# Side-chain swaps at a nanobody interface

The target was an extracellular protein from Pseudomonadota.

Target sequence: MQILRGFVLLGAVTALFPMAPVTAEEEFPLAINVRQMHMETALTAARAAMAACRAEGIQVGVTVVDRRGTEQVVLRDVVAPHLTLAVSRMKAYTANEMSVATSALEEDGPDSPLAHVPGLFLGAGGVPIEAGGVYYGAIGVSGASTGIQDEACARAGAEAVEIELEMSL

Starting nanobody, numbered sequentially along the chain: EVQLVESGGGLVQPGGSLRLSCTASGMKSVILVMGWYRQAPGNQRELAATIYVFGETIYADSVKGRFTISRDKNTVYLQMNSLKPEDTAVYYCHLLDYAGLSGTGRYWGQGTQVTVSS

Structure prediction before any mutation:
């Protein structure tokens, strides 16, 4: 007959601490703060997108929308057709609502339920503006011969302000 | 490949001035952004000043009125006046280059030390 004493420190001690998880109750706030770009920041992004397209010899329409999908800045280069205003707005709106570059929606095609949602553009040329885990809105470009080139310009615009937005947090 | 060459740092007394410069080479198409960020020991890197392709500028609140950023083609300058001990940091040149369908390239200089002390 052997008494189990002194052993408890061996086996049980190796399991000494799981520390109990510390739970902090999180209250439901009555309101939240939403960060938005200053209009001049949105204008800078739009002008950078236009500069990127101009470097390729392309004149475009550019729209920047806020998180609500509302236009903050609309630019049209002088030779860009009038239609680029509507198309760049739809690309910006779509990128904002879906939180993706609009090239990611091309595979959805006419069989997607999204093809029936008014105001969406299921083709390349729109990019979210996000930095440091915060979404600020989106930018859309129209006027290049391909939507992929439009989107490259839009991404250049978004990235032009990304670091400054990120570091402002 | 893009290369950034910084110069103009050094030791200066409080109230003094320095002018930083950064020259870029090897860009593919158009420089969208050039600027200066700084990092003091133990701190995160922070904005000092940025200049965008159309001449728009932004400054950190801590340097407004004392620092002036300017750009001549591929060279960005930071004129730093009325320097204070809290301006002591390593200053990094920053650049965003647009490379067409390859996207953008973001580049940082090696850093130049600015020391403001008696």
């Amino acid at each position: 007959m052997q008494i189990l004493r002194g052993f408890v420190l061996l086996g049980a001690v190796t399991a000494l601490f799981p520390m109990a998880p510390v739970t902090a109750e999180e209250e439901f706030p009555l309101a939240i703060n939403v960060r938005q770009m200053h209009m001049e920041t949105a204008l800078t992004a739009a002008r950078a997108a236009m500069a990127a397209c101009r470097a390729e010899g392309i004149q475009v329409g550019v729209t920047v929308v806020d998180r609500r999908g509302t236009e903050q800045v609309v630019l049209r280069d002088v030779v860009a057709p009038h239609l680029t205003l509507a198309v760049s707005r739809m690309k910006a709106y779509t990128a904002n609502e879906m939180s993706v570059a609009t090239s990611a929606l091309e595979e959805d095609g006419p069989d997607s339920p999204l093809a029936h949602v008014p105001g969406l553009f299921l083709g390349a040329g729109g990019v979210p503006i996000e930095a440091g885990g915060v979404y600020y809105g989106a930018i859309g470009v129209s006027g290049a011969s391909t939507g992929i080139q439009d989107e490259a310009c839009a991404r250049a615009g978004a990235e032009a302000v990304e670091i400054e937005l990120e570091m402002s947090l | 490949e893009v290369q950034l060459v910084e110069s103009g740092g050094g030791l200066v007394q409080p109230g003094g001035s320095l002018r930083l410069s950064c020259t870029a080479s090897g860009m593919k198409s158009v420089i969208l952004v050039m600027g200066w960020y700084r990092q003091a020991p133990g701190n995160q890197r922070e904005l000092a000043a940025t200049i965008y392709v159309f001449g728009e500028t932004i400054y950190a609140d801590s340097v407004k009125g004392r620092f002036t950023i300017s750009r001549d083609k591929n060279t960005v300058y930071l004129q730093m006046n009325s320097l204070k001990p809290e301006d002591t940091a390593v200053y990094y040149c920053h650049l965003l280059d647009y490379a067409g369908l390859s996207g953008t390239g973001r580049y940082w200089g090696q850093g130049t030390q600015v020391t403001v002390s008696s």

All structures, and the effect of each swap on binding, were computational predictions rather than measurements.

## Contacts across the three loops

The first mutant combined V to Y at position 33, Y to W at 52, E to L at 56 and H to Y at 94, and predicted binding fell sharply. No reliable pose emerged. The swaps removed the acid that paired with target R47 and the hydroxyl that bonded to target E164, and either loss may have mattered.

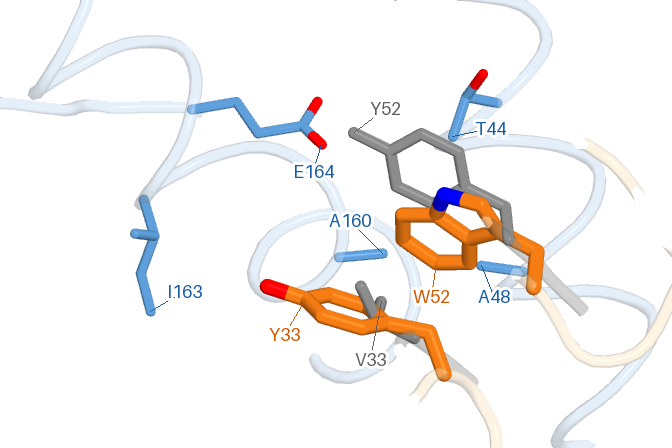
Binder Y to W at 52 and V to Y at 33 near target T44, A160 and E164, with old side chains gray, new ones orange and target residues blue. The close-ups each come from a single predicted structure, whose polar contacts are dashed; some don't hold up in repeat predictions, and the text doesn't count them.

Swapping V to T at position 53 and F to L at 54 also greatly reduced predicted binding. Binder L54 still lay against target R47 and A51, but the more polar T53 only grazed A51, suggesting poorer hydrophobic coverage of this helix.

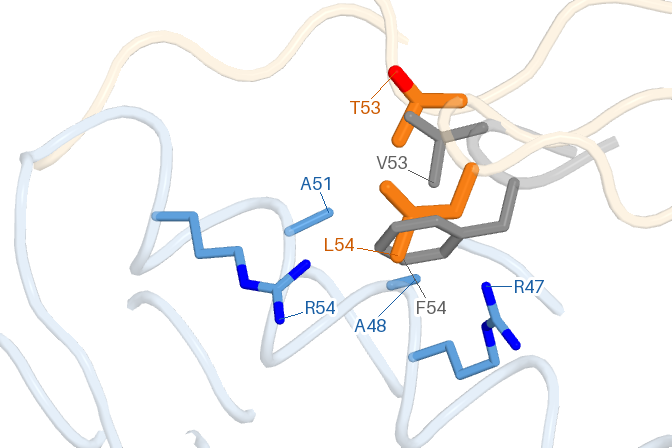
Binder F to L at 54 and V to T at 53 beside target R47 and A51.

With L to V at position 96, Y to S at 98 and G to I at 100, predicted binding dropped steeply. The smaller V96 and S98 gave up packing around target A52, A156 and A160. New contacts from binder I100 to target C53 and C153 apparently could not compensate.

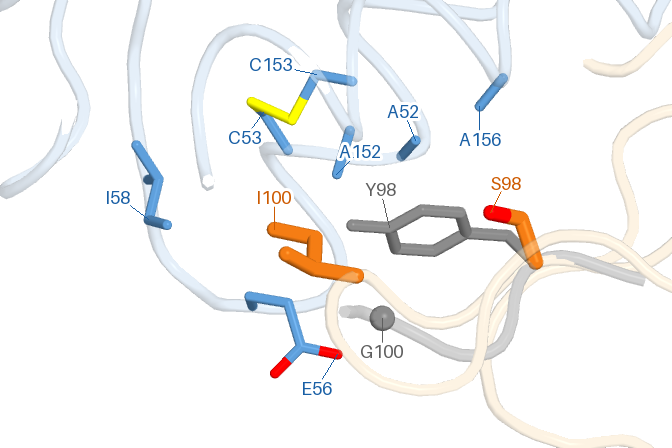
Binder G to I at 100 and Y to S at 98 near target A52, C53 and C153.

Changing S to T at position 29, L to P at 32 and L to I at 101 markedly reduced predicted binding. The complex could not be modelled reliably. Binder L32 had rested on target A156, and proline may have distorted its loop.

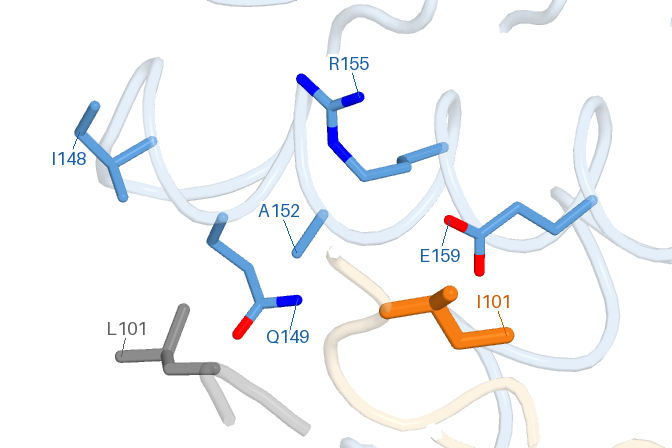
Binder L to I at 101 near target I148 and Q149, overlaid on the starting pose.

## CDR2 and CDR3 against the target helices

The swaps E to D at position 56 and L to G at 101 improved predicted binding, making this mutant the current lead. The shorter acid kept the salt bridge to target R47, while glycine surrendered packing on target I148 and Q149. New contacts from binder L32 to target A51 and binder F54 to target A48 suggested a better fit elsewhere.

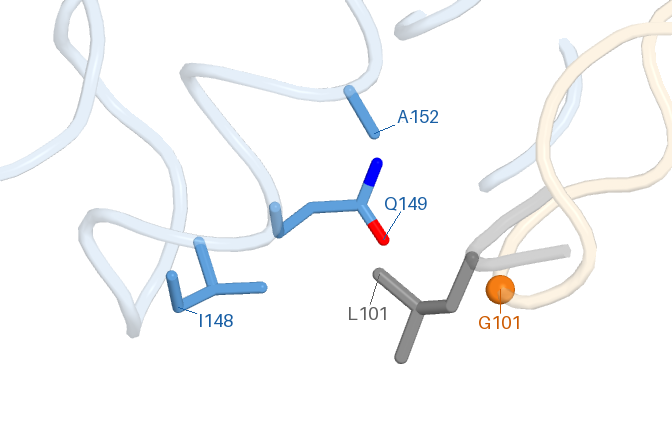
Binder L to G at 101 beside target I148, Q149 and A152.

Next came F to W at position 54, L to F at 96, Y to F at 98 and G to L at 101, which improved predicted binding and were all carried forward. Binder W54 added target A51, F96 added target A156, and F98 reached target A152 and C153, while L101 regained its contacts. Small alanines leave room for rings to lie against a helix, which may have outweighed the loss of hydrogen bonds to target Q149 and E164.

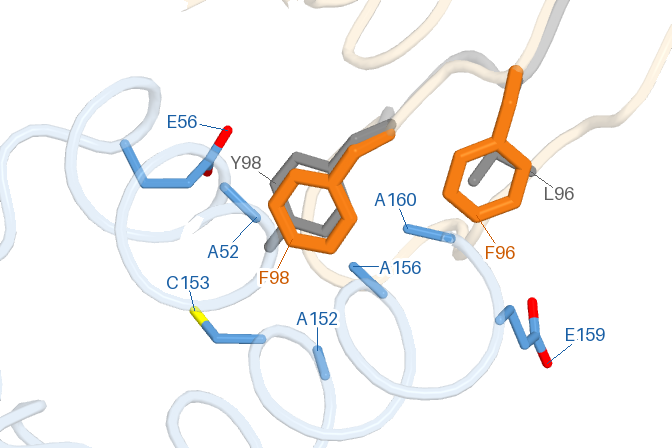
Binder Y to F at 98 and L to F at 96 over target A52, A156 and A160.

Swapping D to L at position 56, F to H at 96 and L to F at 101 reduced predicted binding. Binder H96 kept the same partners and F101 found new ones, so the lost salt bridge to target R47 was a plausible cause, as was histidine's greater polarity.

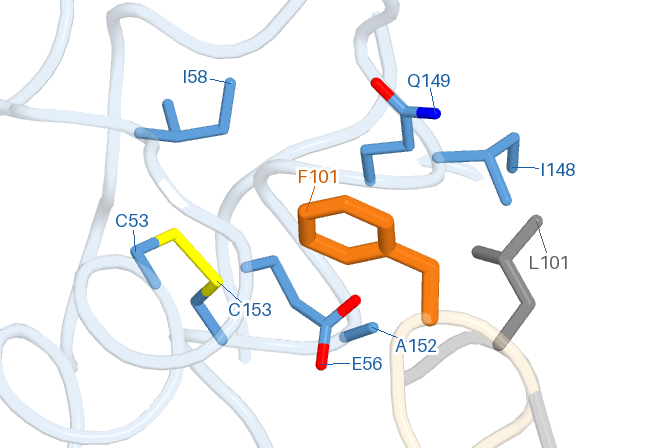
Binder L to F at 101 among target E56, I58, Q149 and C153.

A mutant carrying L to Y at position 32, V to P at 33, Y to E at 52 and F to N at 96 had far weaker predicted binding. Its placement was uncertain, but binder E52 would have brought an acid near target E164, and N96 a polar group onto target A156 and A160.

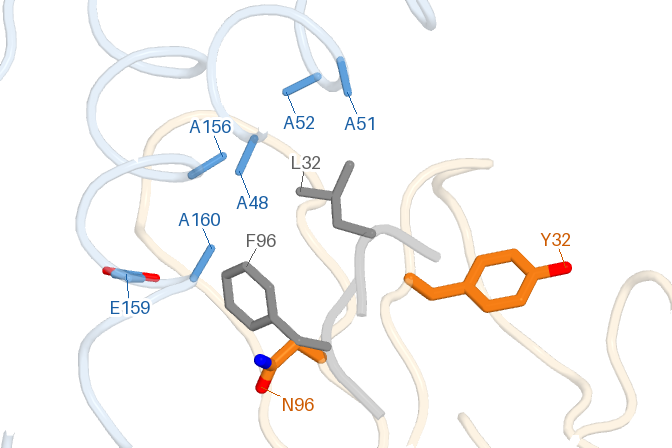
Binder F to N at 96 and L to Y at 32 near target A51 and A156, overlaid on the lead's pose.

Together, W to Y at position 54, I to L at 58 and D to Q at 97 improved predicted binding, and this mutant became the current lead. Binder Y54 covered target R47 and A51 and hydrogen-bonded to target R54. Binder L58 met target E164, and binder S29 gained a hydrogen bond to target E56. Q97 made no persistent contact, although removing an acid near an acidic target surface may have helped.

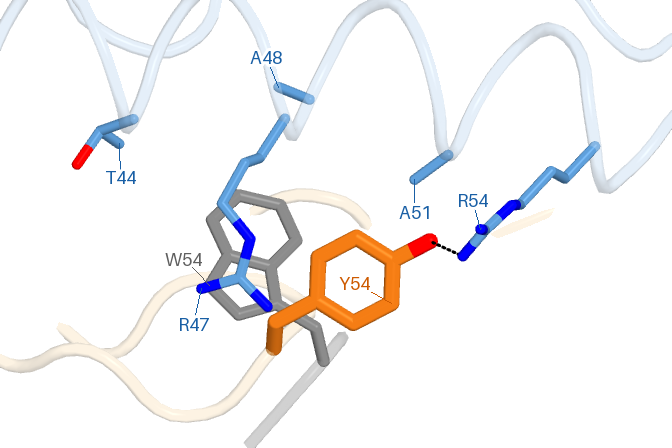
Binder W to Y at 54 beside target R47, A51 and R54.

## The alanine-rich surface and its charged rim

After L to R at position 32 and R to E at 106, predicted binding was much reduced. No dependable pose was found. Binder R32 would have placed a charge among target A48, A51 and A156, while binder E106 may have been repelled by target E159.

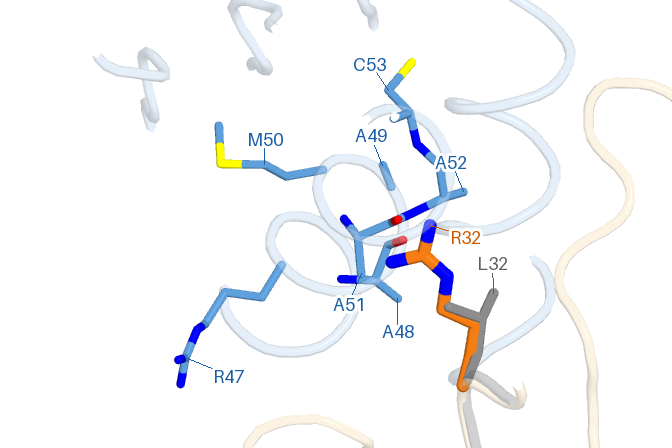
Binder L to R at 32 near target A48, A51 and A52, overlaid on the lead's pose.

Combining V to S at position 33, Y to S at 54, and F to Y at both 96 and 98 caused a large fall in predicted binding. The serines lost contact with target A160, A51 and R54. Both tyrosines preserved ring packing, and binder Y96 added hydrogen bonds to target E159 and the A156 backbone, evidently without offsetting the losses.

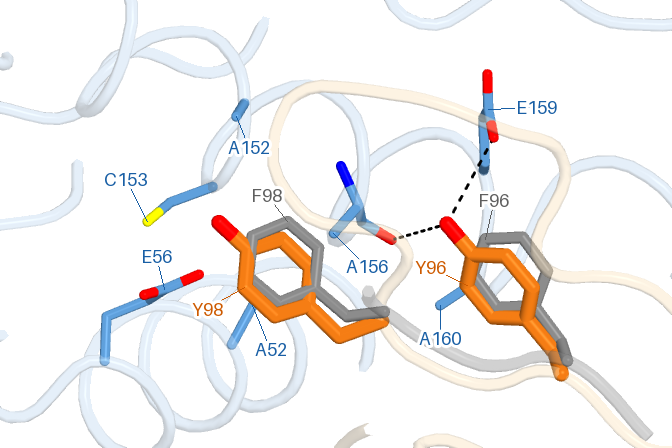
Binder F to Y at 96 and 98 over target A52, A156 and E159.

The pair Y to N at position 54 and F to K at 98 severely reduced predicted binding. The pose was unresolved, perhaps because two rings that had covered target alanines gave way to polar or charged groups.

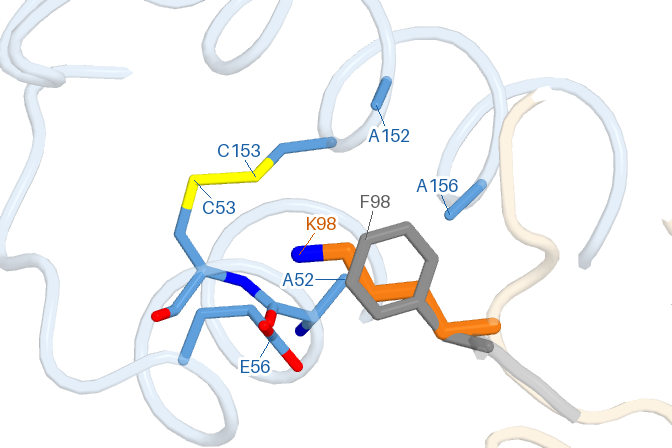
Binder F to K at 98 near target A52, E56 and A156, overlaid on the lead's pose.

Swapping S to L at position 29, F to L at 96, F to Y at 98 and A to G at 99 left predicted binding essentially unchanged, so the current lead stood. Binder L29 traded a hydrogen bond to target E56 for packing, and L96 lost target A156. Hydrogen bonds from binder Y98 to target E56 and Q149 may have balanced this.

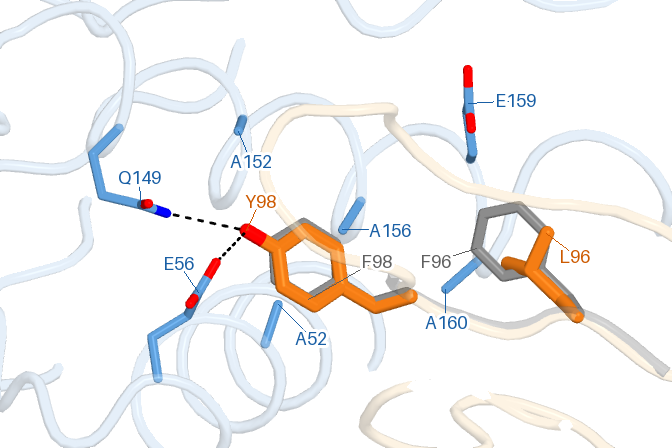
Binder F to Y at 98 and F to L at 96 near target E56, Q149 and A160.

With Y to K at position 52 and F to V at 96, predicted binding declined sharply. Binder K52 formed a salt bridge with target E164, but V96 scarcely reached target E159 and A160. As in the earlier V96 mutant, valine appeared too short.

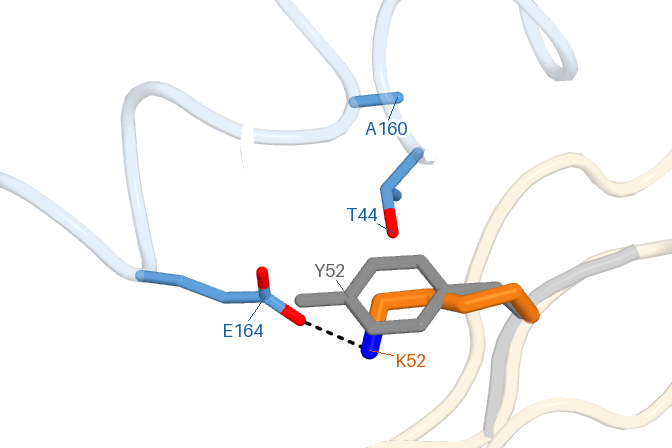
Binder Y to K at 52 beside target T44, A160 and E164.

The swaps V to S at position 33, D to L at 56 and R to N at 106 strongly reduced predicted binding. No trustworthy complex was obtained. The replaced side chains had engaged target A160, R47 and I163, respectively, so several parts of the interface may have weakened at once.

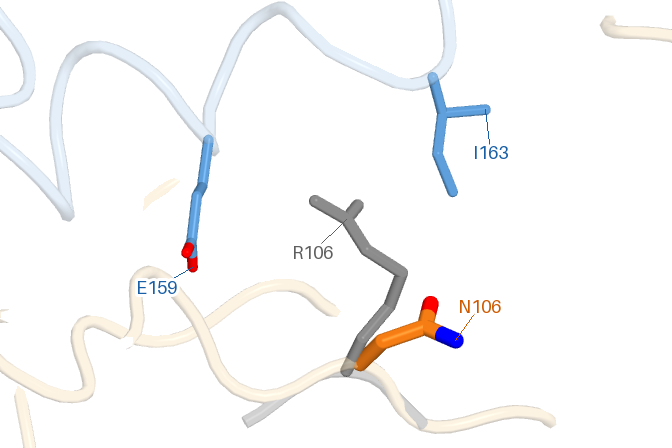
Binder R to N at 106 near target E159 and I163, overlaid on the lead's pose.

A mutant with S to L at position 29, V to K at 33, F to L at 96 and F to Y at 98 roughly matched the current lead in predicted binding and was not retained. Binder K33 kept contact with target A160 and formed a salt bridge to target E164, while binder T50 and Y52 lost their contacts with that acid. The other three swaps had appeared in the earlier neutral mutant, suggesting that lysine was an even exchange.

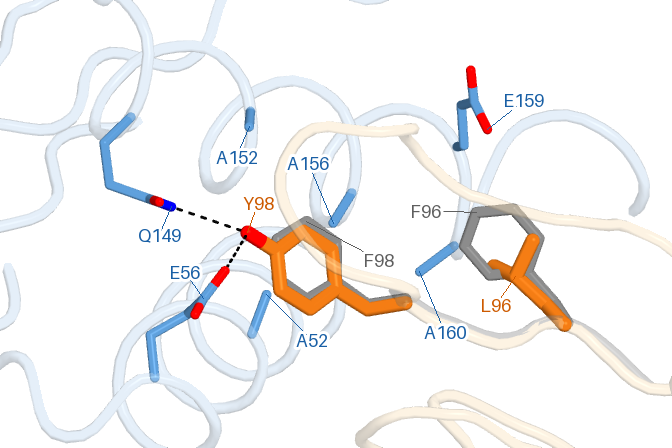
Binder F to Y at 98 and F to L at 96 beside target E56, Q149 and E159.

Changing S to N at position 29, F to Y at 98, G to Q at 100 and R to F at 106 greatly reduced predicted binding. Without a credible pose, contacts could not explain the result. Binder Y98 had been tolerated before, which pointed to the other swaps.

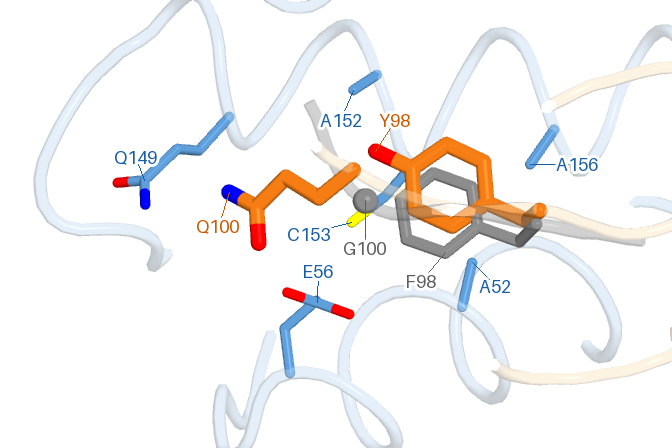
Binder F to Y at 98 and G to Q at 100 near target E56 and A152, overlaid on the lead's pose.

## The interface as a whole

The best design carried Y54, D56, L58, F96, Q97 and F98. Its interface was modelled with confidence, and its predicted binding was greatly improved over the start.

Final sequence: EVQLVESGGGLVQPGGSLRLSCTASGMKSVILVMGWYRQAPGNQRELAATIYVYGDTLYADSVKGRFTISRDKNTVYLQMNSLKPEDTAVYYCHLFQFAGLSGTGRYWGQGTQVTVSS

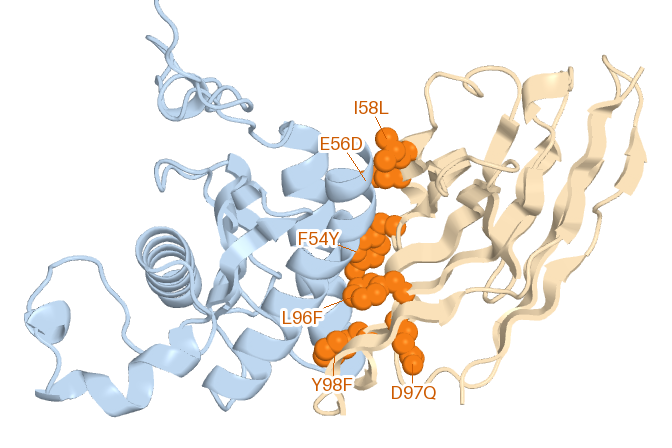
The final complex, with the target pale blue, the binder pale orange and side chains that differ from the start as orange spheres.

The predictions favored broad hydrophobic coverage of the target's helical alanines. On the binder, this meant leucine at 32 against target A48, A51 and A156, an aromatic ring at 54 over target R47 and A51, phenylalanine or leucine at 96 over target A160, and phenylalanine or tyrosine at 98 across target A52 and A156. Around this core, they favored a binder acid at 56 for target R47, binder Y37, T50, Y52 and L58 around target E164, and binder R106 beside target E159 and I163.

Small or strongly polar replacements in the core, proline in CDR1, loss of the acid at binder position 56, and replacement of binder L32, Y52 or R106 all accompanied reduced predicted binding. Added polar contacts did not reliably make up for lost packing. Because every mutant combined several swaps, these preferences remained inferences from recurring patterns.